The target was the antibiotic biosynthesis monooxygenase from Zooshikella.

Target sequence: MMIKVIVSRQLSEGVEPNYEILLKEALQTVVIASGFISAESLVDVNDANHRLLISHWTDIQSWQKWLYSEARKNLVGQIRPMLCYEEEVKIYIHSEQHLGLVSVTPHR

Starting antibody Fv, with VH and VL each numbered sequentially: VH: QVQLQESGPGLVKPSETLSLTCTVSGSSISKDSWHWVRQPPGKGLEGLGVILSSGITYYNSALMSRVTISKDNSKSQVSLKMSSLTAADTAVYYCARGGKYFAMDVWGQGTTVTVSS VL: DIQMTQSPSSLSASLGDRVTISCSASQGINKFLNWYQQKPDGTVKLLIYYASRLQSGVPSRFSGSGSGTDYTLTISSLQPEDIATYYCQQYKSLPYTFGGGTKLEIK

This is the structural model for those sequences.
Amino acid sequence: MMIKVIVSRQLSEGVEPNYEILLKEALQTVVIASGFISAESLVDVNDANHRLLISHWTDIQSWQKWLYSEARKNLVGQIRPMLCYEEEVKIYIHSEQHLGLVSVTPHR
Amino acid sequence: QVQLQESGPGLVKPSETLSLTCTVSGSSISKDSWHWVRQPPGKGLEGLGVILSSGITYYNSALMSRVTISKDNSKSQVSLKMSSLTAADTAVYYCARGGKYFAMDVWGQGTTVTVSS
Amino acid sequence: DIQMTQSPSSLSASLGDRVTISCSASQGINKFLNWYQQKPDGTVKLLIYYASRLQSGVPSRFSGSGSGTDYTLTISSLQPEDIATYYCQQYKSLPYTFGGGTKLEIK
Repeated sequence: MMIKVIVSRQLSEGVEPNYEILLKEALQTVVIASGFISAESLVDVNDANHRLLISHWTDIQSWQKWLYSEARKNLVGQIRPMLCYEEEVKIYIHSEQHLGLVSVTPHR
Repeated sequence: QVQLQESGPGLVKPSETLSLTCTVSGSSISKDSWHWVRQPPGKGLEGLGVILSSGITYYNSALMSRVTISKDNSKSQVSLKMSSLTAADTAVYYCARGGKYFAMDVWGQGTTVTVSS
Repeated sequence: DIQMTQSPSSLSASLGDRVTISCSASQGINKFLNWYQQKPDGTVKLLIYYASRLQSGVPSRFSGSGSGTDYTLTISSLQPEDIATYYCQQYKSLPYTFGGGTKLEIK
């Protein structure tokens, strides 16, 4: 079941150029990960330090394999000090898949 | 107001395993990182390791074979296990929250552990 | 692991003095450095994060500066309650490491 993963980050002041370098390296690394489909990096128009990374994966197992990989651990470890706090990760499926599950098992 | 309280045995024998628990009140533990830090008598602070909000752990390289940090979000508890104790492991043990900018912004009172025959 | 070296290891000063404590890293840490205060009773408190940012509730007589490998903590006018041991700590890379501490005493 295909998933979308949204990573939300709040950058510290003054780290933006360094963050962009590490983000490019992370994206170059993740494109060869099994089950990776695509990613896009977004900037909040009201806060240039509020960043979203939206990625698309063939299944949750592929995302979890990347999440716990040494490659990701190393890259995130370098990005982490550039953040104000821990990144937030949320995983989504298409709403039609959820509605289908609710229709099969009636829910009040 | 977030409060941290360490608990565990005060006296442990050499070669045994130390088991400490940090109980967190006034906040969920799921979104922050959690550190264990120790201080031998008359010496400075030494970081033992951290558990991130994701559950990924990082340990002091000199100690990583003997240290395990875990957490239980439902109990608001962070645990430390350290095996193969020696007298050199005698110290005050602190837990601390890794908050904004990953600074250890809330500390427990510390618990004294003595390793003696 | 990144090694942190503090100097001096101990320091005596008079009330009202300007006090400076130094911290040096074994490699550049890009201002990813915190300062902590440990009171004689053992309680530990964050003073400064990101080399120069003052933690909420910390008196403005405390300040931090530095870049690259070299960092300082300054107390602009020493007060009686500032008797403590001060530690720097890098957070550039895990595991995070502390300096050896600077014990501050009042003459």

All structures and binding effects here were computed rather than measured, so take each outcome as a prediction.

## Round 1: VH K100S

VH K100S left predicted affinity about where it was. Lys100 in CDR-H3 only grazed target Cys84, and serine did the same, so the long, charged side chain seemed to contribute little. The starting design remained the incumbent, the best so far and the base for the next mutation.

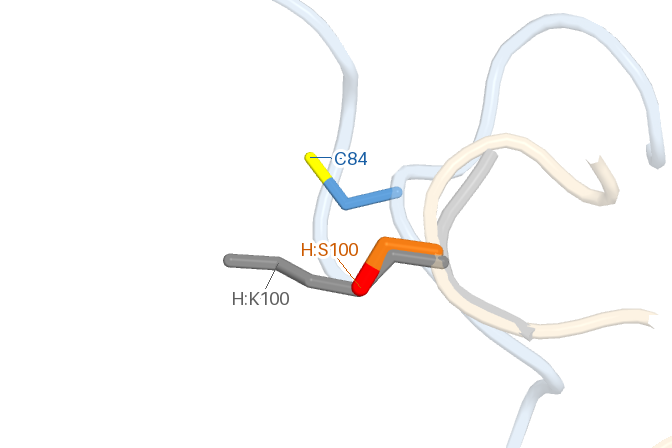
VH K100S, with the old side chain in gray, the new one in orange and target Cys84 in blue. Throughout, dashed lines are the polar contacts of just the one model drawn; some don't hold up in repeat predictions, and the text doesn't count them.

## Round 2: VH Y58Q, VH Y101W, VL Y50I

When VH Y58Q, VH Y101W and VL Y50I went in together, predicted affinity fell sharply. VH Tyr58 and Tyr101 had lain against target Lys73 and Cys84 respectively, each hydrogen-bonding to its partner's backbone, while VL Tyr50 had no consistent contact. The variant could not be placed reliably, and no single mutation could be blamed.

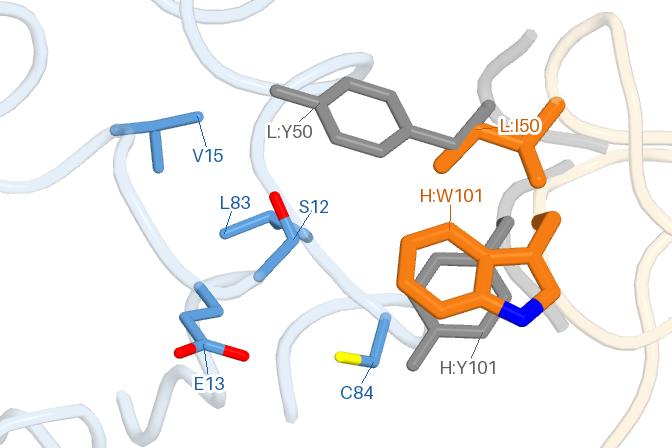
VH Y101W and VL Y50I near target Ser12, Glu13 and Cys84.

## Round 3: VL Y91W

VL Y91W left the modeled hold on the target much looser than the incumbent's. Tyr91 in CDR-L3 had rested against target Pro81, a favorable pairing of aromatic ring and proline. Tryptophan gave no dependable binding geometry, perhaps because its larger ring system did not fit.

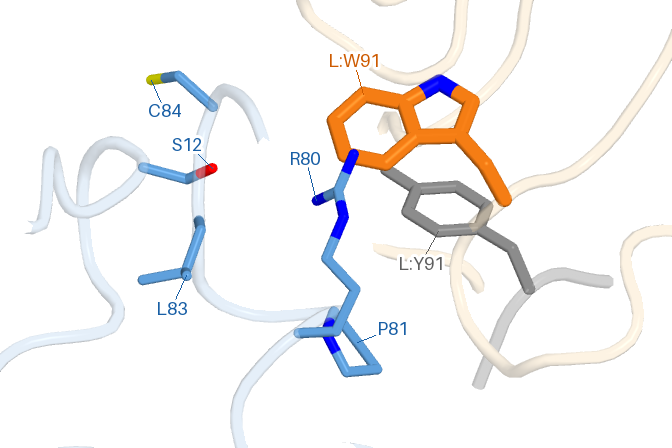
VL Y91W near target Arg80, Pro81 and Leu83.

## Round 4: VH F102Y

For this binder, VH F102Y hindered predicted binding. Phe102 in CDR-H3 had nestled among target Arg80, Pro81, Leu83, Tyr85 and Glu86. The extra hydroxyl may have been hard to accommodate there, though the tyrosine model was too uncertain to show it.

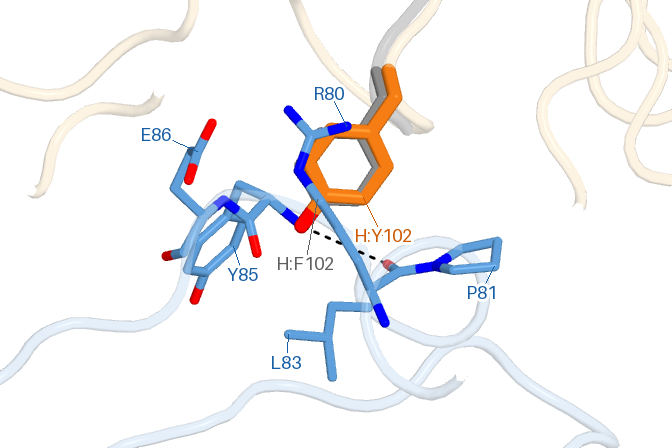
VH F102Y among target Arg80, Pro81, Leu83, Tyr85 and Glu86.

## Round 5: VH Y58W

The affinity prediction for VH Y58W came back essentially flat. Tryptophan at this CDR-H2 position kept the packing against target Lys73 but lost tyrosine's hydrogen bond to its backbone. That suggested the aromatic surface mattered more than the hydroxyl. The starting design stayed on.

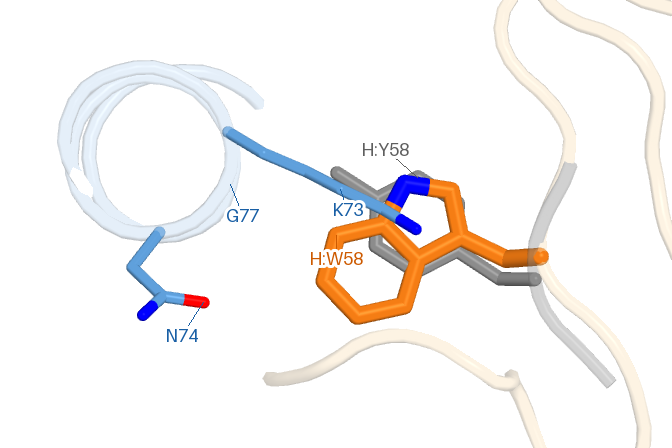
VH Y58W beside target Lys73, Asn74 and Gly77.

## Round 6: VH F102Q

Once introduced, VH F102Q greatly improved predicted binding. Where phenylalanine had offered only packing, glutamine hydrogen-bonded to the target's Arg80 side chain and to the backbone of Arg80 and Leu83, while still lying against Arg80. Elsewhere, VH Tyr101 gained contact with target Ser12, and VH Ser33 lost its hydrogen bond to target Arg80.

A flexible amide can both donate and accept hydrogen bonds, so it probably satisfied polar groups that neither phenylalanine nor the rigid tyrosine could serve. This variant became the incumbent.

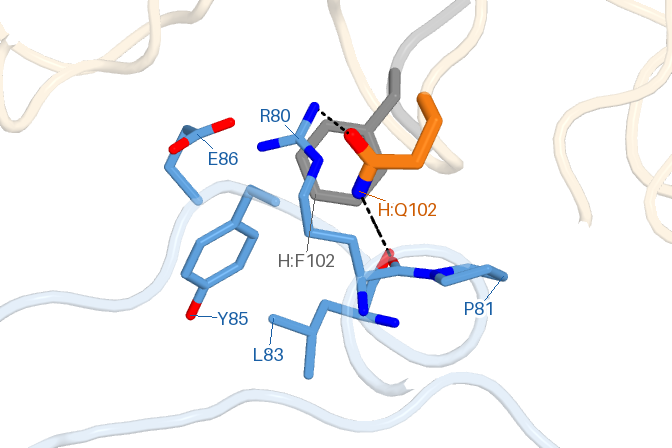
VH F102Q among target Arg80, Pro81, Leu83, Tyr85 and Glu86.

## Round 7: VH S30A, VH Y58L, VL Y91L

The combination of VH S30A, VH Y58L and VL Y91L severely weakened predicted affinity. VH Ser30 had made no lasting contact, but VH Tyr58 and VL Tyr91 had covered target Lys73 and Pro81. Losing both rings was a plausible cause, although no trustworthy complex emerged and the effects could not be separated.

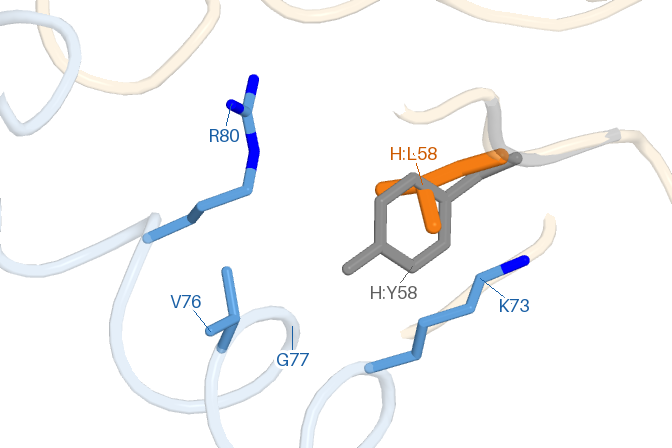
VH Y58L, overlaid on the earlier pose, near target Lys73, Gly77 and Arg80.

## Round 8: VH S33G, VH S54V, VL K92Y

With VH S33G, VH S54V and VL K92Y in the binder, computed affinity dropped steeply. All three original residues had only brushed the target: VH Ser33 at Arg80 and Glu86, VH Ser54 at Tyr68, and VL Lys92 at Gly77 and Pro81. Such light contacts did not explain the loss, and the variant's placement was uncertain.

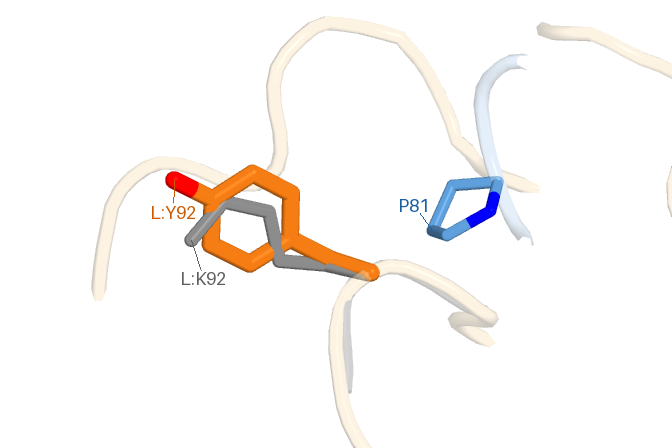
VL K92Y, overlaid on the earlier pose, near target Pro81.

## Round 9: VH I56P

VH I56P made the predicted grip far looser than the incumbent's. Ile56 had supplied a hydrophobic surface against target Leu67, Tyr68 and Lys73, all helical residues. The proline variant found no convincing placement. Proline has less reach and restricts the backbone, so it may have both removed packing and distorted CDR-H2.

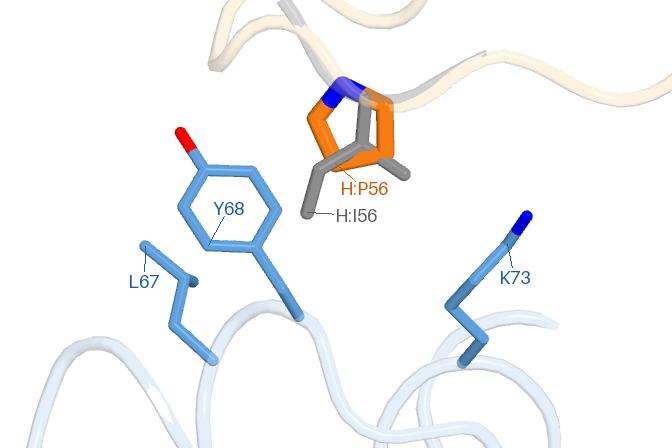
VH I56P, overlaid on the earlier pose, near target Leu67, Tyr68 and Lys73.

## Round 10: VL F32L

In this background, VL F32L hurt predicted binding. Leucine in CDR-L1 still sat against target Pro81, as phenylalanine had. VH Tyr58 even gained packing with target Gly77, and VL Tyr50 a hydrogen bond to the backbone of target Glu13. The contacts did not account for the decline, and the mutation was dropped.

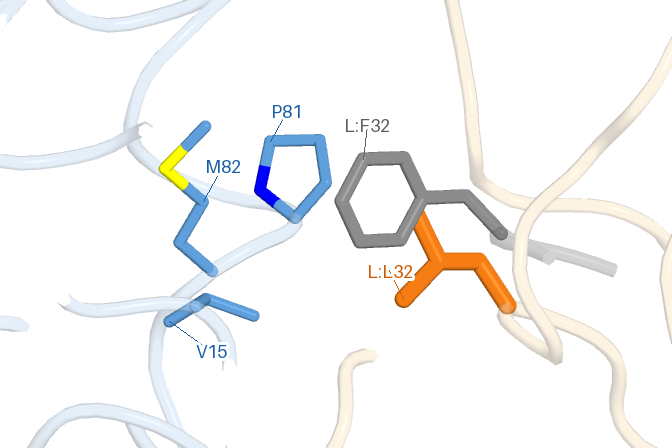
VL F32L beside target Val15, Pro81 and Met82.

## Round 11: VH G98L

The affinity prediction for VH G98L came back lower. Neither residue made steady target contact from this CDR-H3 position, so the effect was probably indirect. VH Ser33 and the VH Ser53 backbone gained hydrogen bonds to target Glu86, but Ser53 lost its packing there. The VH Thr57 backbone also lost its bond to target Lys73, and VH Tyr101 its contact with target Ser12. The incumbent still carried only VH F102Q.

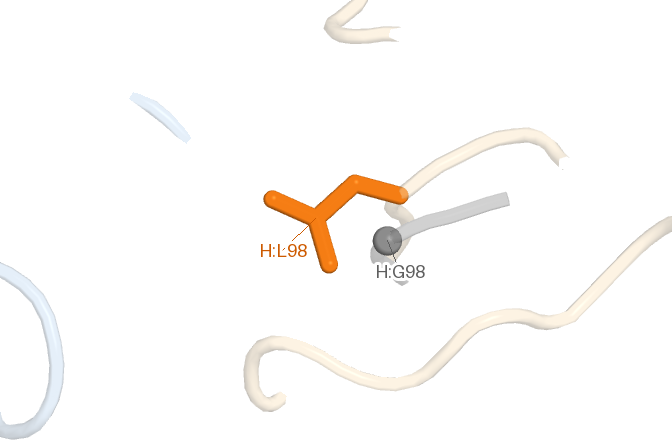
VH G98L, with no target residue close enough to draw.

## Round 12: VH S33P, S54L, Q102P

Introduced together, VH S33P, S54L and Q102P badly impaired predicted binding, and the antibody docked differently. VH Pro33 and Pro102 both leaned on target Pro81, while VH Leu54 met target Asn18, Ile21 and Leu22 instead of Tyr68. Proline could not reproduce the hydrogen bonds of VH Gln102, a likely cost, though not one tested alone.

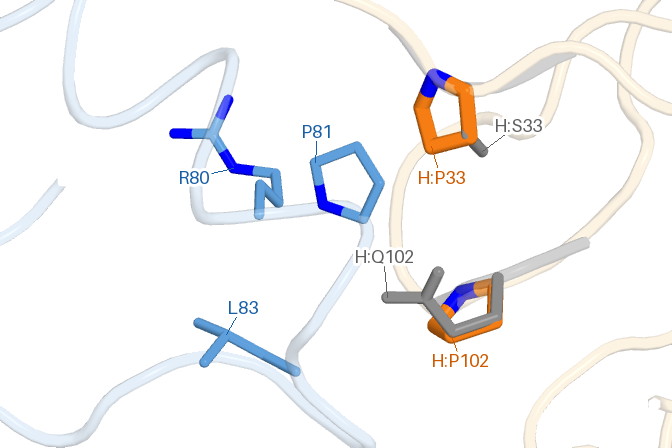
VH Q102P and S33P near target Arg80, Pro81 and Leu83, with the old binder overlaid on the new pose.

## Round 13: VH S54Y, G55F, G98L

VH S54Y, G55F and G98L together improved predicted affinity. VH Ser54 had merely skimmed target Tyr68. Tyrosine packed against target Leu67, hydrogen-bonded to Glu87 and used its own backbone to bond to Tyr68. VH Phe55 and Leu98 only lightly touched target Tyr68 and Arg80, respectively.

As in round 11, VH Ser33 and Ser53 gained hydrogen bonds to target Glu86, while Ser53's packing there and VH Tyr101's on target Ser12 disappeared. VH Tyr58 added a bond to the target's Gly77 backbone, and VH Gln102 lost its bond to the Leu83 backbone.

Since G98L alone had been unfavorable, the longer reach of VH Tyr54 was an attractive explanation, but no variant isolated it. All three mutations passed into the new incumbent.

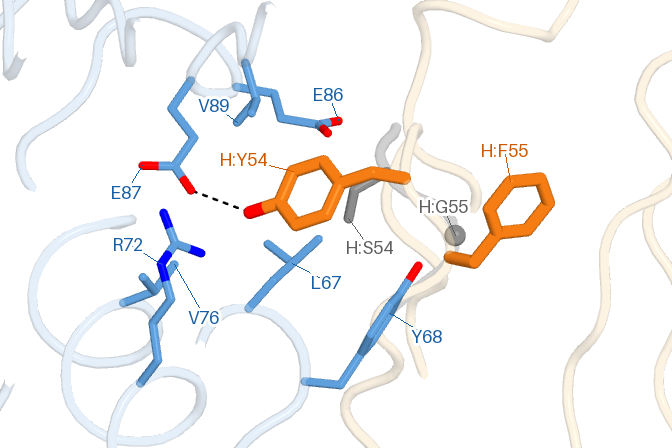
VH S54Y and G55F near target Leu67, Tyr68, Glu87 and Val89.

## Round 14: VL Y91S

When VL Y91S went in, predicted affinity plunged. Serine was presumably too small to replace the ring against target Pro81, and no reliable complex was obtained. Taken with the tryptophan result, this pointed to a need for something close to tyrosine's size and shape.

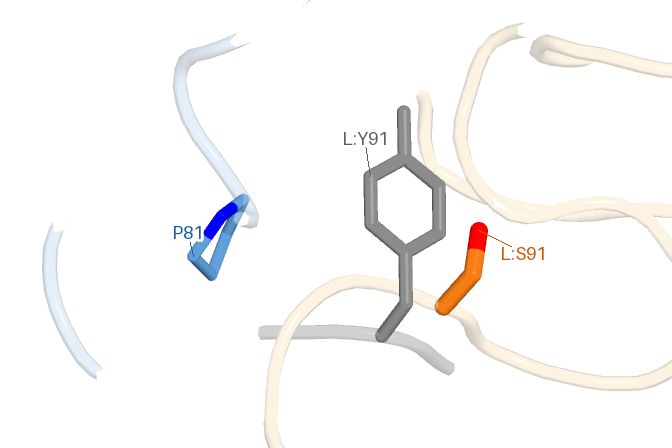
VL Y91S beside target Pro81.

## Round 15: VH D32T

VH D32T left the modeled hold much as it was. Aspartate and threonine in CDR-H1 each made only glancing contact with target Glu86, and removing a negative charge near that glutamate brought no evident benefit. The incumbent kept VH Asp32.

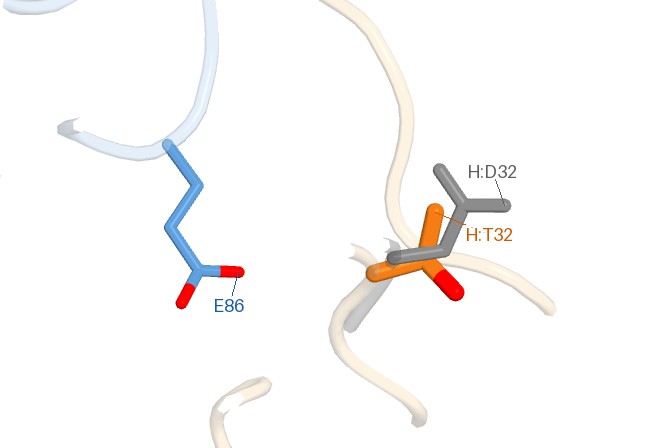
VH D32T beside target Glu86.

## Round 16: VL F32L

On the updated incumbent, VL F32L helped predicted binding. By then VL Phe32 lay against target Val15, Pro81 and Met82, whereas leucine scarcely reached Pro81. Meanwhile target Glu86 changed partners, losing hydrogen bonds with VH Ser33 and Ser53 but gaining one with VH Gln102, plus packing from VH Leu98.

The smaller side chain may have let CDR-H3 settle against the target in a way unavailable in round 10, before the three VH mutations arrived. This variant became the incumbent.

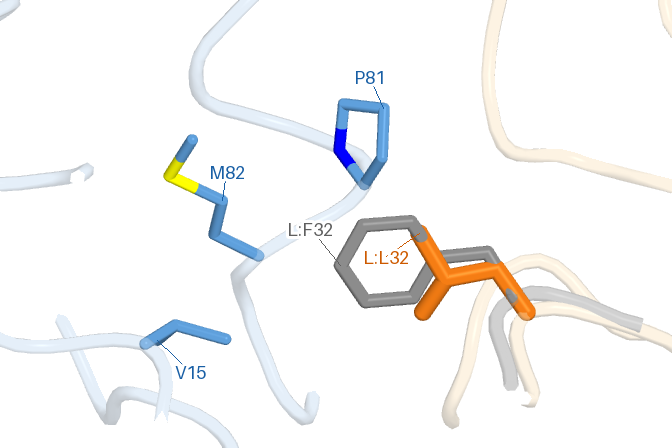
VL F32L beside target Val15, Pro81 and Met82.

## Round 17: VH Y58G

The affinity prediction for VH Y58G came back far lower. VH Tyr58 had stretched across target Lys73, Gly77 and Arg80, hydrogen-bonding to the backbone of the first two. Glycine gave no credible docking, probably because it left that helical surface uncovered. Tyrosine stayed.

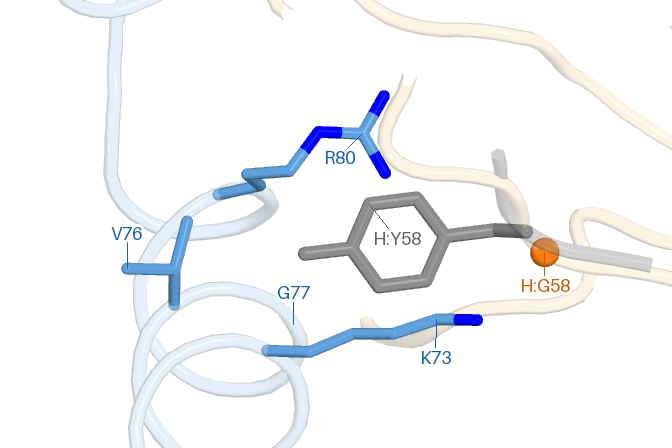
VH Y58G, overlaid on the earlier pose, near target Lys73, Gly77 and Arg80.

## What the predictions favored

The best design came from round 16. It carried VH S54Y, G55F, G98L and F102Q with VL F32L, and was predicted to bind far better than the start, through a confidently modeled interface.

Final sequence: VH: QVQLQESGPGLVKPSETLSLTCTVSGSSISKDSWHWVRQPPGKGLEGLGVILSYFITYYNSALMSRVTISKDNSKSQVSLKMSSLTAADTAVYYCARLGKYQAMDVWGQGTTVTVSS VL: DIQMTQSPSSLSASLGDRVTISCSASQGINKLLNWYQQKPDGTVKLLIYYASRLQSGVPSRFSGSGSGTDYTLTISSLQPEDIATYYCQQYKSLPYTFGGGTKLEIK

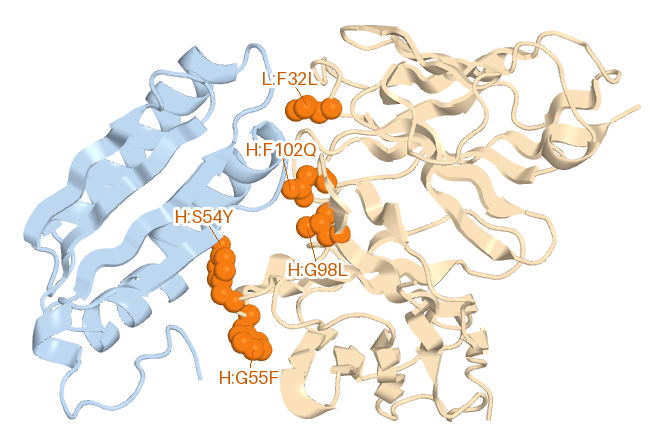
The final complex, with the target in pale blue, the binder in pale orange and side chains that differ from the start as orange spheres.

Along the target's helical surface, the predictions favored well-fitted packing: an aromatic ring at VH 58 over Lys73, isoleucine at VH 56 against Tyr68 and Lys73, and tyrosine at VL 91 on Pro81. Beside target Arg80 and Glu86, they preferred a hydrogen-bonding glutamine at VH 102 to either aromatic residue tried. VH Tyr54, spanning target Leu67, Glu87 and Val89, was favored as part of a trio, and VL Leu32 only with that trio present.

Other contacts completed the interface without being tested individually. VH Tyr101 paired backbones with target Cys84, VH Leu52 covered target Arg80, and the VH Thr57 backbone bonded to target Lys73. Target Glu13 received packing from VL Tyr50 and a salt bridge from VL Arg53.

The predictions argued against proline at VH 56, removing the ring at VH 58, going much larger or smaller at VL 91, and adding VH Leu98 without its accompanying mutations.